# Designing a helical binder against a divergent 4Fe-4S domain

How does a small protein grip a surface where arginines surround exposed tryptophans? Hydrophobic rings favor burial, while charged groups need water or a polar partner, and the binder must accommodate both. The target is a divergent 4Fe-4S mono-cluster domain-containing protein from Actinomycetes, and the binder has 93 residues. Nothing here is measured in a lab: structures and outcomes alike are computed.

Target sequence: MEQERPAVREYAADGIVVTWEPARCRHAAECVRGLPAVFDRDARPWIDPTGASADEIVTVVDRCPSFALGYRTDDGRVRTAPTD

Starting binder: SIYNIAKGFAKAALSLSEEKKKAVIDVANGLETGKKDFKEGIKLLKEIAKEAGSKENLKLAEELEKLGASNSDADFYLMNLVLVIADIIEAES

Structure prediction before any mutation:
């Protein structure tokens, strides 16, 4: 039986797509405060993946314990929420 | 949780018209891009709650409104809430 996934929003730049699940977002932008060129909760859209390198974005997003944020890169790195 | 609150509003919106469902999606997109603001998001939530006859949802919208757009936590929460409502509506449609 296929498990239904929450809706995911995507923000693309060269070499990376950043993903965001608003339903998982409890304290948005707290874990990514260190990268304000990409993650600015006062901006709209609040995510601009052109603001840093893919490596910088991956490093910062990996800090987020809630898995509200994720990514996929052209070189095959992927972060997605657990299915549970 | 934000998902449970969003489900309440989505159920209310789904009981209304196709035009109201489209309005939710349009406001959600506008909030995400900055083409619509906190006040427009609050107006949408109040309209859904009033038209569905939900005093509970209306009170939630009014409490969020009291925090105001200058409260960046409230502003970000409103965007998240409306986005989740829109996502639920799209999944059920």
């Amino acid at each position: 039986m296929e498990q239904e996934r929450p809706a995911v929003r995507e923000y693309a730049a060269d070499g990376i797509v950043v993903t965001w699940e608003p339903a998982r977002c409890r304290h948005a932008a707290e874990c990514v405060r260190g990268l304000p060129a990409v993650f600015d909760r006062d901006a709209r859209p609040w995510i601009d993946p052109t603001g840093a390198s893919a490596d910088e974005i991956v490093t910062v997003v990996d800090r987020c314990p809630s898995f509200a944020l994720g990514y996929r890169t052209d070189d095959g790195r992927v972060r997605t929420a657990p299915t549970d | 949780s934000i998902y449970n609150i969003a489900k309440g509003f989505a159920k209310a919106a789904l009981s209304l018209s196709e035009e109201k469902k489209k309005a939710v999606i349009d406001v959600a997109n506008g909030l995400e891009t900055g083409k619509k603001d906190f006040k427009e998001g609050i107006k949408l939530l109040k309209e859904i709650a009033k038209e569905a006859g939900s005093k509970e949802n209306l009170k939630l919208a009014e409490e969020l409104e009291k925090l105001g757009a200058s409260n960046s936590d409230a502003d970000f929460y409103l965007m998240n809430l409306v986005l989740v409502i829109a996502d639920i509506i799209e999944a059920e449609s």

The binder's helix 5 lies across the site, with Phe76, Met79, Asn80 and Leu83 against target Trp20, and Val84 against target Pro22 and Ala23. Binder Asp73, Asp75 and Asp87 form salt bridges with target Arg41, Arg44 and Arg9, respectively. Glu32 reaches in from helix 2. Each trial is compared with the baseline, the best design so far.

## The tryptophan patch and the strand edge

Trial 1, F76K+V84L, sends predicted binding sharply downward. In the baseline, binder Phe76 packs against the target's Trp20, Cys25, Ala28, Arg41 and Trp46, and Val84 covers Pro22 and Ala23. The variant has no reliable placement. Replacing an aromatic ring with a positive charge near arginines is a plausible cause, though the bulkier Leu84 may contribute.

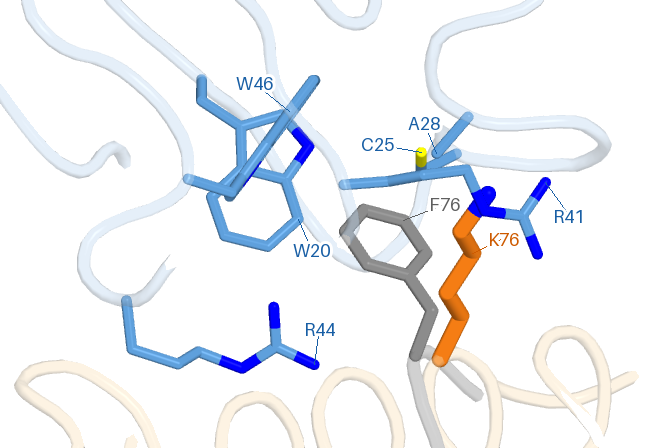
F76K, laid onto the earlier pose, with the old side chain gray, the new one orange, and target residues including Trp20, Arg41 and Trp46 blue. The close-ups each come from a single predicted structure, whose polar contacts are dashed; the text goes by what most predictions agree on, which may be fewer bonds.

In trial 2, E32M renders the binder less potent in prediction. Binder Glu32 makes a salt bridge with target Arg9 and a hydrogen bond to Tyr11. Methionine has similar reach but no carboxylate, and only grazes Arg9, Arg44 and Pro45. The lost polar pairing probably explains the decline.

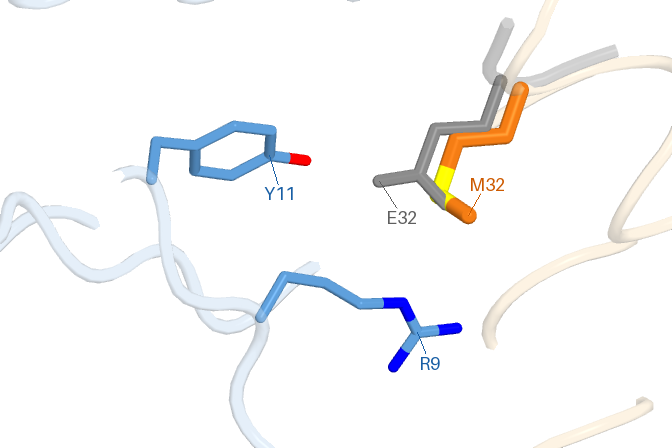
E32M beside target Arg9 and Tyr11.

For trial 3, L31S+D87Y, the predicted outcome is a large loss. Binder position 31 only brushes target Arg44 either way. Tyr87 gives up the Arg9 salt bridge, packs along target Arg5, Pro6 and Ala7, and hydrogen-bonds to the Arg5 backbone. Binder Tyr3 gains target Ala23, while Leu83 leaves Arg9. The contacts do not settle the cause: the bulky tyrosine may fit poorly, or removing Leu31 may loosen the binder's own packing.

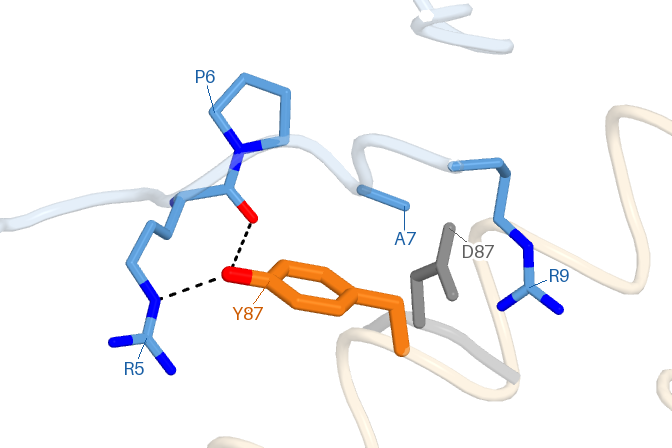
D87Y with target Arg5, Pro6, Ala7 and Arg9.

Trial 4, A91S, moves predicted binding essentially neither up nor down. Binder Ala91 scarcely reaches target Glu4, and serine has no persistent partner. This end of helix 5 seems peripheral, and the baseline stands.

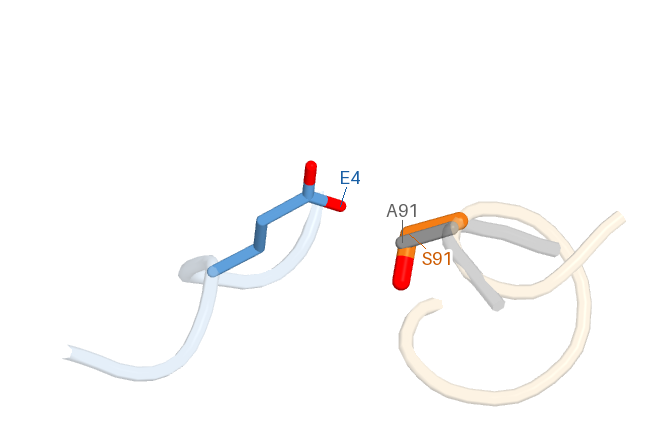
A91S near target Glu4.

In trial 5, E32G+L83K leaves the binder far less potent, as modelled. Glycine removes the side chain that holds target Arg9 and Tyr11. Lysine puts a positive charge where leucine packs on target Arg9, Trp20 and Pro22. No dependable pose emerges, and although both changes look chemically unfavorable, their shares cannot be separated.

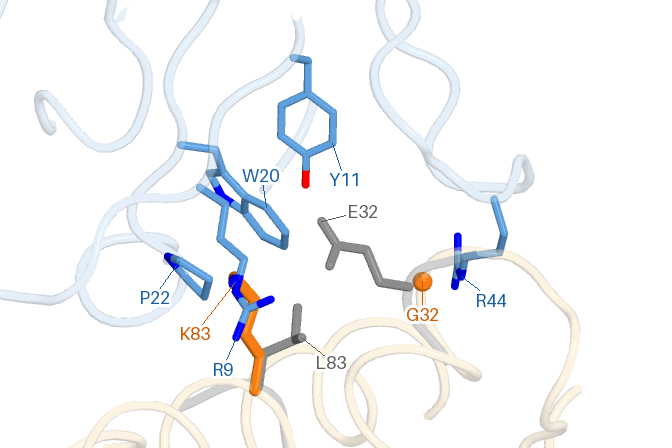
E32G+L83K, laid onto the earlier pose, with target Arg9, Tyr11, Trp20, Pro22 and Arg44.

## The surfaces around target Pro45 and Pro22

The predicted outcome of trial 6, T33I, is a wash. Threonine and isoleucine both skim target Arg44 and Pro45. Exchanging a hydroxyl for more hydrocarbon probably matters little when so little of the side chain meets the target.

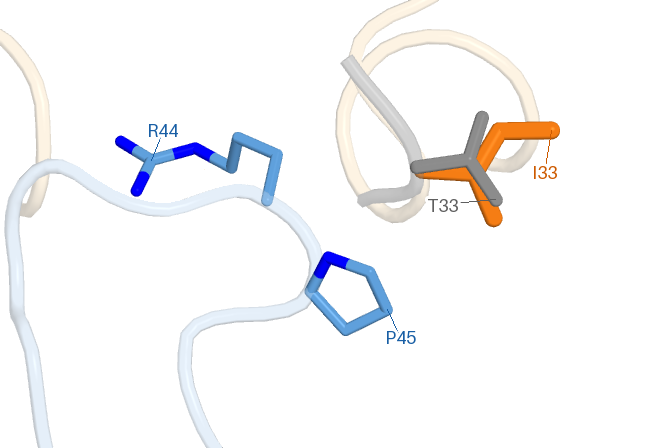
T33I near target Arg44 and Pro45.

Trial 7, V84N, takes predicted binding downward. Binder Val84 rests on target Pro22 and Ala23. Asparagine keeps the Pro22 contact and hydrogen-bonds to the Ala23 backbone, while binder Ile2 loses Ala23. A new hydrogen bond need not be a net gain, since an amide must shed water to make it. This small nonpolar surface seems better served by valine.

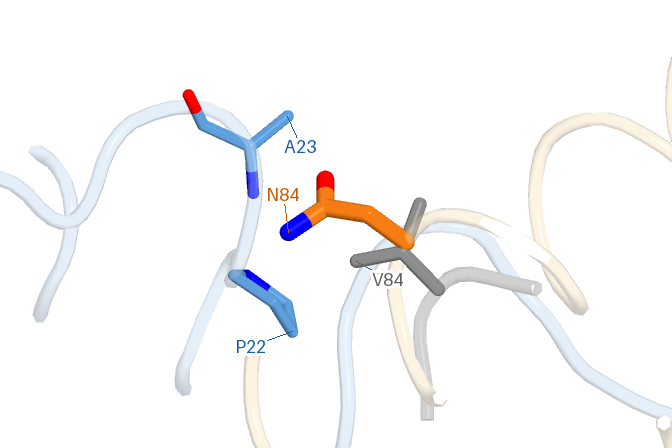
V84N against target Pro22 and Ala23.

In trial 8, E32P makes the binder less potent in prediction. Proline loses both polar links to target Arg9 and Tyr11 and only brushes Arg44 and Pro45. It may also strain helix 2, having no backbone NH to donate. Binder Asn80 picks up target Cys25, apparently too little to compensate.

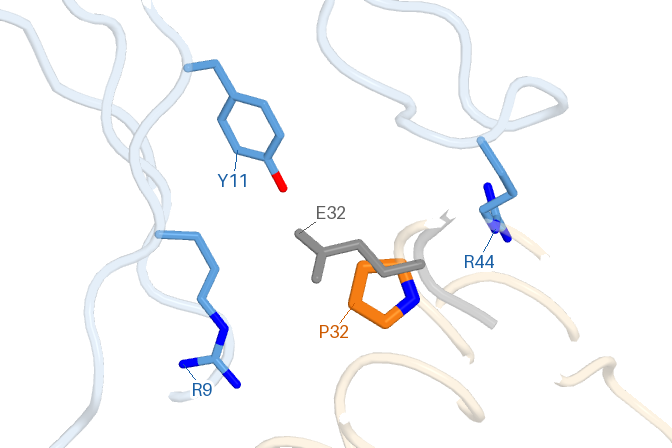
E32P with target Arg9, Tyr11 and Arg44.

For trial 9, T33F, the computed result is about even with the baseline. Phenylalanine packs against target Pro45, which threonine only skims. Aromatic rings often sit well on proline, but this extra contact brings no evident benefit, and Thr33 stays.

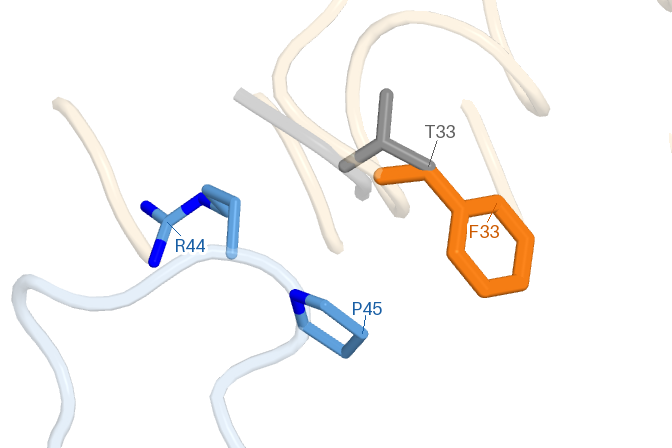
T33F beside target Arg44 and Pro45.

## The middle of helix 5

Trial 10, T33Y+N80K, moves predicted binding upward. Binder Tyr33 packs on target Pro45, much as phenylalanine does. Asn80 packs only on target Trp20, whereas Lys80 lies against Trp20 and Cys25 and hydrogen-bonds to the Cys25 backbone. Binder Phe76 loses target Ala28. Lysine's hydrocarbon stem can cover a ring while its amine reaches a carbonyl. That makes Lys80 an attractive explanation, given the neutral T33F result, but neither mutation is tested alone. Both enter the baseline.

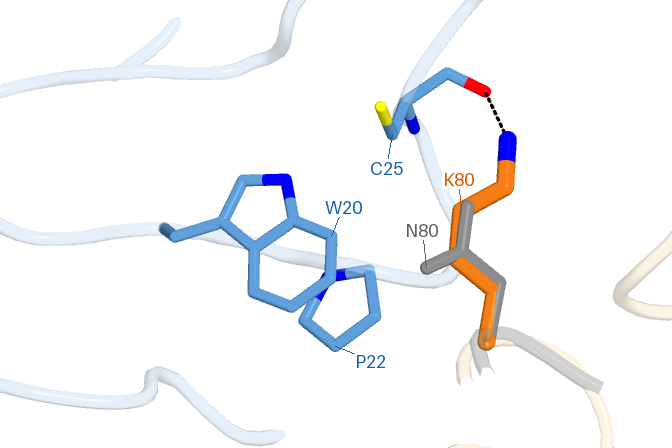
N80K with target Trp20, Pro22 and Cys25.

In trial 11, D75Q+F76R renders the binder far less potent, by prediction. Glutamine removes the charge that pairs with target Arg44, and arginine replaces the ring packed on target Trp20, Arg41 and Trp46. The complex has no trustworthy pose. As in trial 1, a positive residue at position 76 accompanies a steep drop, suggesting a mismatch with the nearby arginines, though again a second mutation clouds the reading.

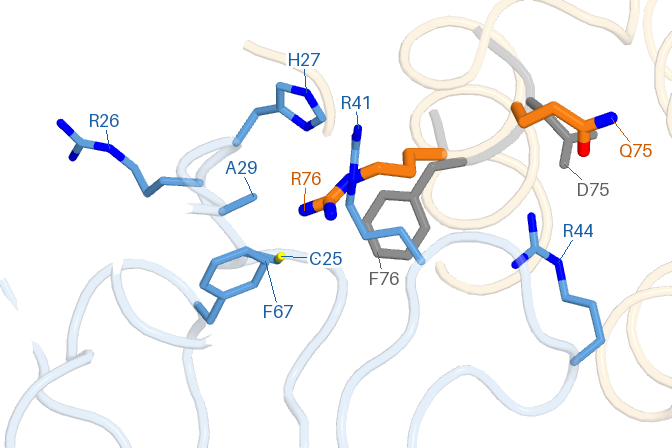
D75Q+F76R, laid onto the earlier pose, with target residues including Cys25, Arg26, Arg41 and Arg44.

The predicted outcome of trial 12, M79Y+L83E, is a heavy loss. In the baseline, binder Met79 packs on target Trp20 and Arg44, and Leu83 on Arg9 and Trp20. The variant cannot be placed with confidence. Tyrosine may crowd a space that flexible methionine fits, and glutamate may be costly to bury against tryptophan even with an arginine nearby. Either could be responsible.

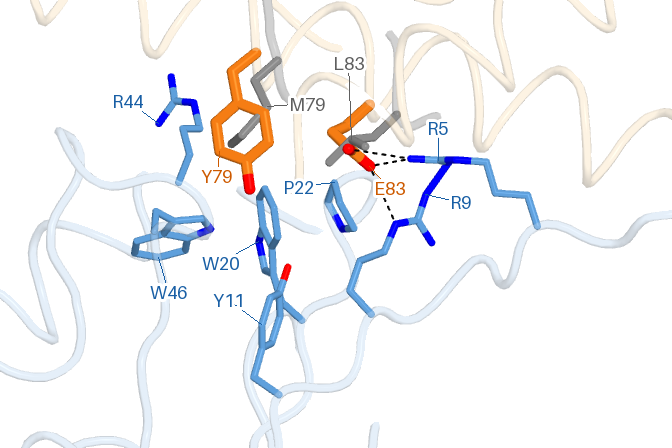
M79Y+L83E among target residues including Arg9, Trp20, Pro22, Arg44 and Trp46.

## Around target Arg9 and Trp20

Trial 13, E32L, shifts predicted binding downward. Leucine lightly touches target Arg9, Tyr11, Trp20, Arg44 and Pro45, but cannot reproduce glutamate's salt bridge or hydrogen bond. Elsewhere, binder Phe76 trades target Trp20 for Ala28, Leu83 leaves Arg9, and Lys80 gains a hydrogen bond to the target's His27 backbone. Scattered light contacts seem a poor substitute for a well-matched carboxylate.

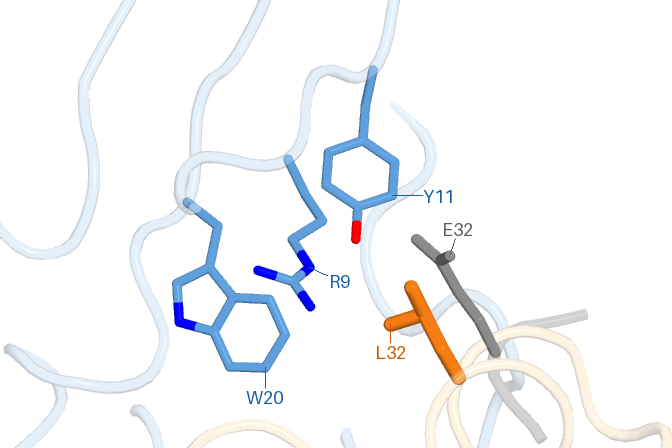
E32L with target Arg9, Tyr11 and Trp20.

In trial 14, D87N makes the binder more potent in prediction. Asparagine keeps aspartate's packing on target Ala7 but gives up the salt bridge with Arg9. Binder Phe76 regains target Ala28, and Ile2 loses Ala23. The contacts do not clearly explain the gain. Perhaps, with Glu32 already pairing with Arg9, a second carboxylate costs more in lost hydration than it returns. The result also suggests that the missing salt bridge alone does not explain trial 3. Asn87 joins the baseline.

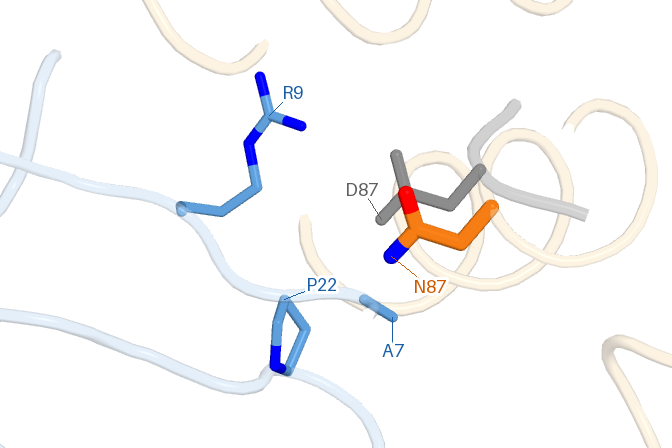
D87N with target Ala7, Arg9 and Pro22.

For trial 15, L83A, the predicted outcome is a large loss. Binder Leu83 spans target Trp20 and Pro22, whereas alanine reaches only Pro22. The pose shifts, with binder Phe76 losing Trp20 and Met79 losing Arg44. This single mutation adds no charge, so it suggests that leucine's nonpolar bulk itself helps seat the helix.

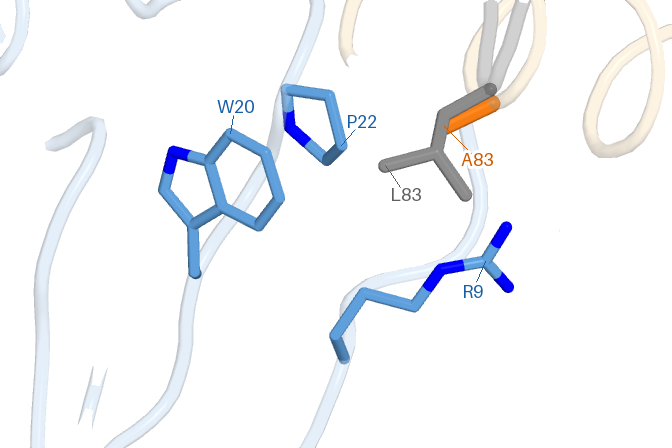
L83A with target Arg9, Trp20 and Pro22.

Trial 16, E32M, sends predicted binding steeply downward from the current baseline. Binder Glu32 now packs against target Arg9 as well as making its salt bridge and the Tyr11 hydrogen bond. With methionine, no convincing pose remains. The same mutation costs less in trial 2, perhaps because Asp87 is still there to pair with Arg9. A residue's value can depend on the rest of the design.

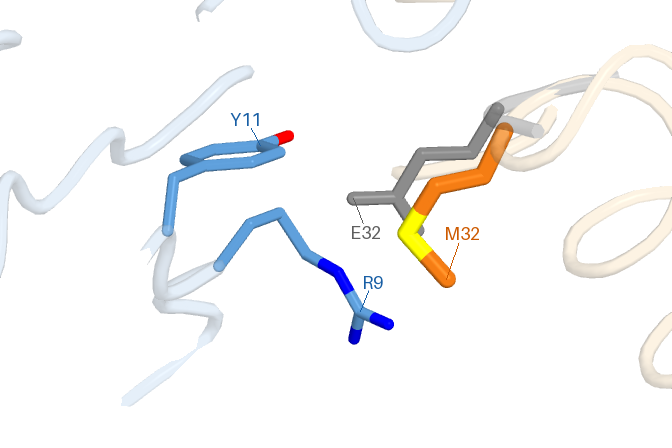
E32M, laid onto the earlier pose, with target Arg9 and Tyr11.

## The whole interface

The best design carries T33Y+N80K+D87N. It is predicted to bind far better than the starting binder, and its interface is modelled with confidence.

Final binder: SIYNIAKGFAKAALSLSEEKKKAVIDVANGLEYGKKDFKEGIKLLKEIAKEAGSKENLKLAEELEKLGASNSDADFYLMKLVLVIANIIEAES

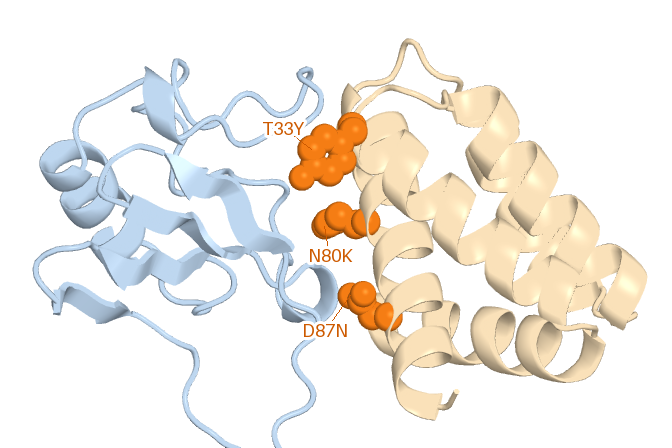
The final complex, with the target pale blue, the binder pale orange, and side chains that differ from the start shown as orange spheres.

The predictions favor a nonpolar helical face over target Trp20, Trp46 and Pro22, built from binder Phe76, Met79, Leu83 and Val84. Position 83 needs leucine-like bulk, and position 84 prefers valine to a polar amide. Charges at 76 or 83 and tyrosine at 79 look best avoided, although that evidence comes from paired mutations.

Around this core, the predictions favor glutamate at binder position 32 to engage target Arg9 and Tyr11, with every tested replacement doing worse. Asp73 and Asp75 supply acids for target Arg41 and Arg44, though neither is tested alone. Position 87 does better with a small neutral amide than with a second acid for Arg9. Lys80, reaching the target's Cys25 backbone, is favored together with Tyr33 on target Pro45, while binder positions 33 and 91 otherwise appear tolerant of the changes tried.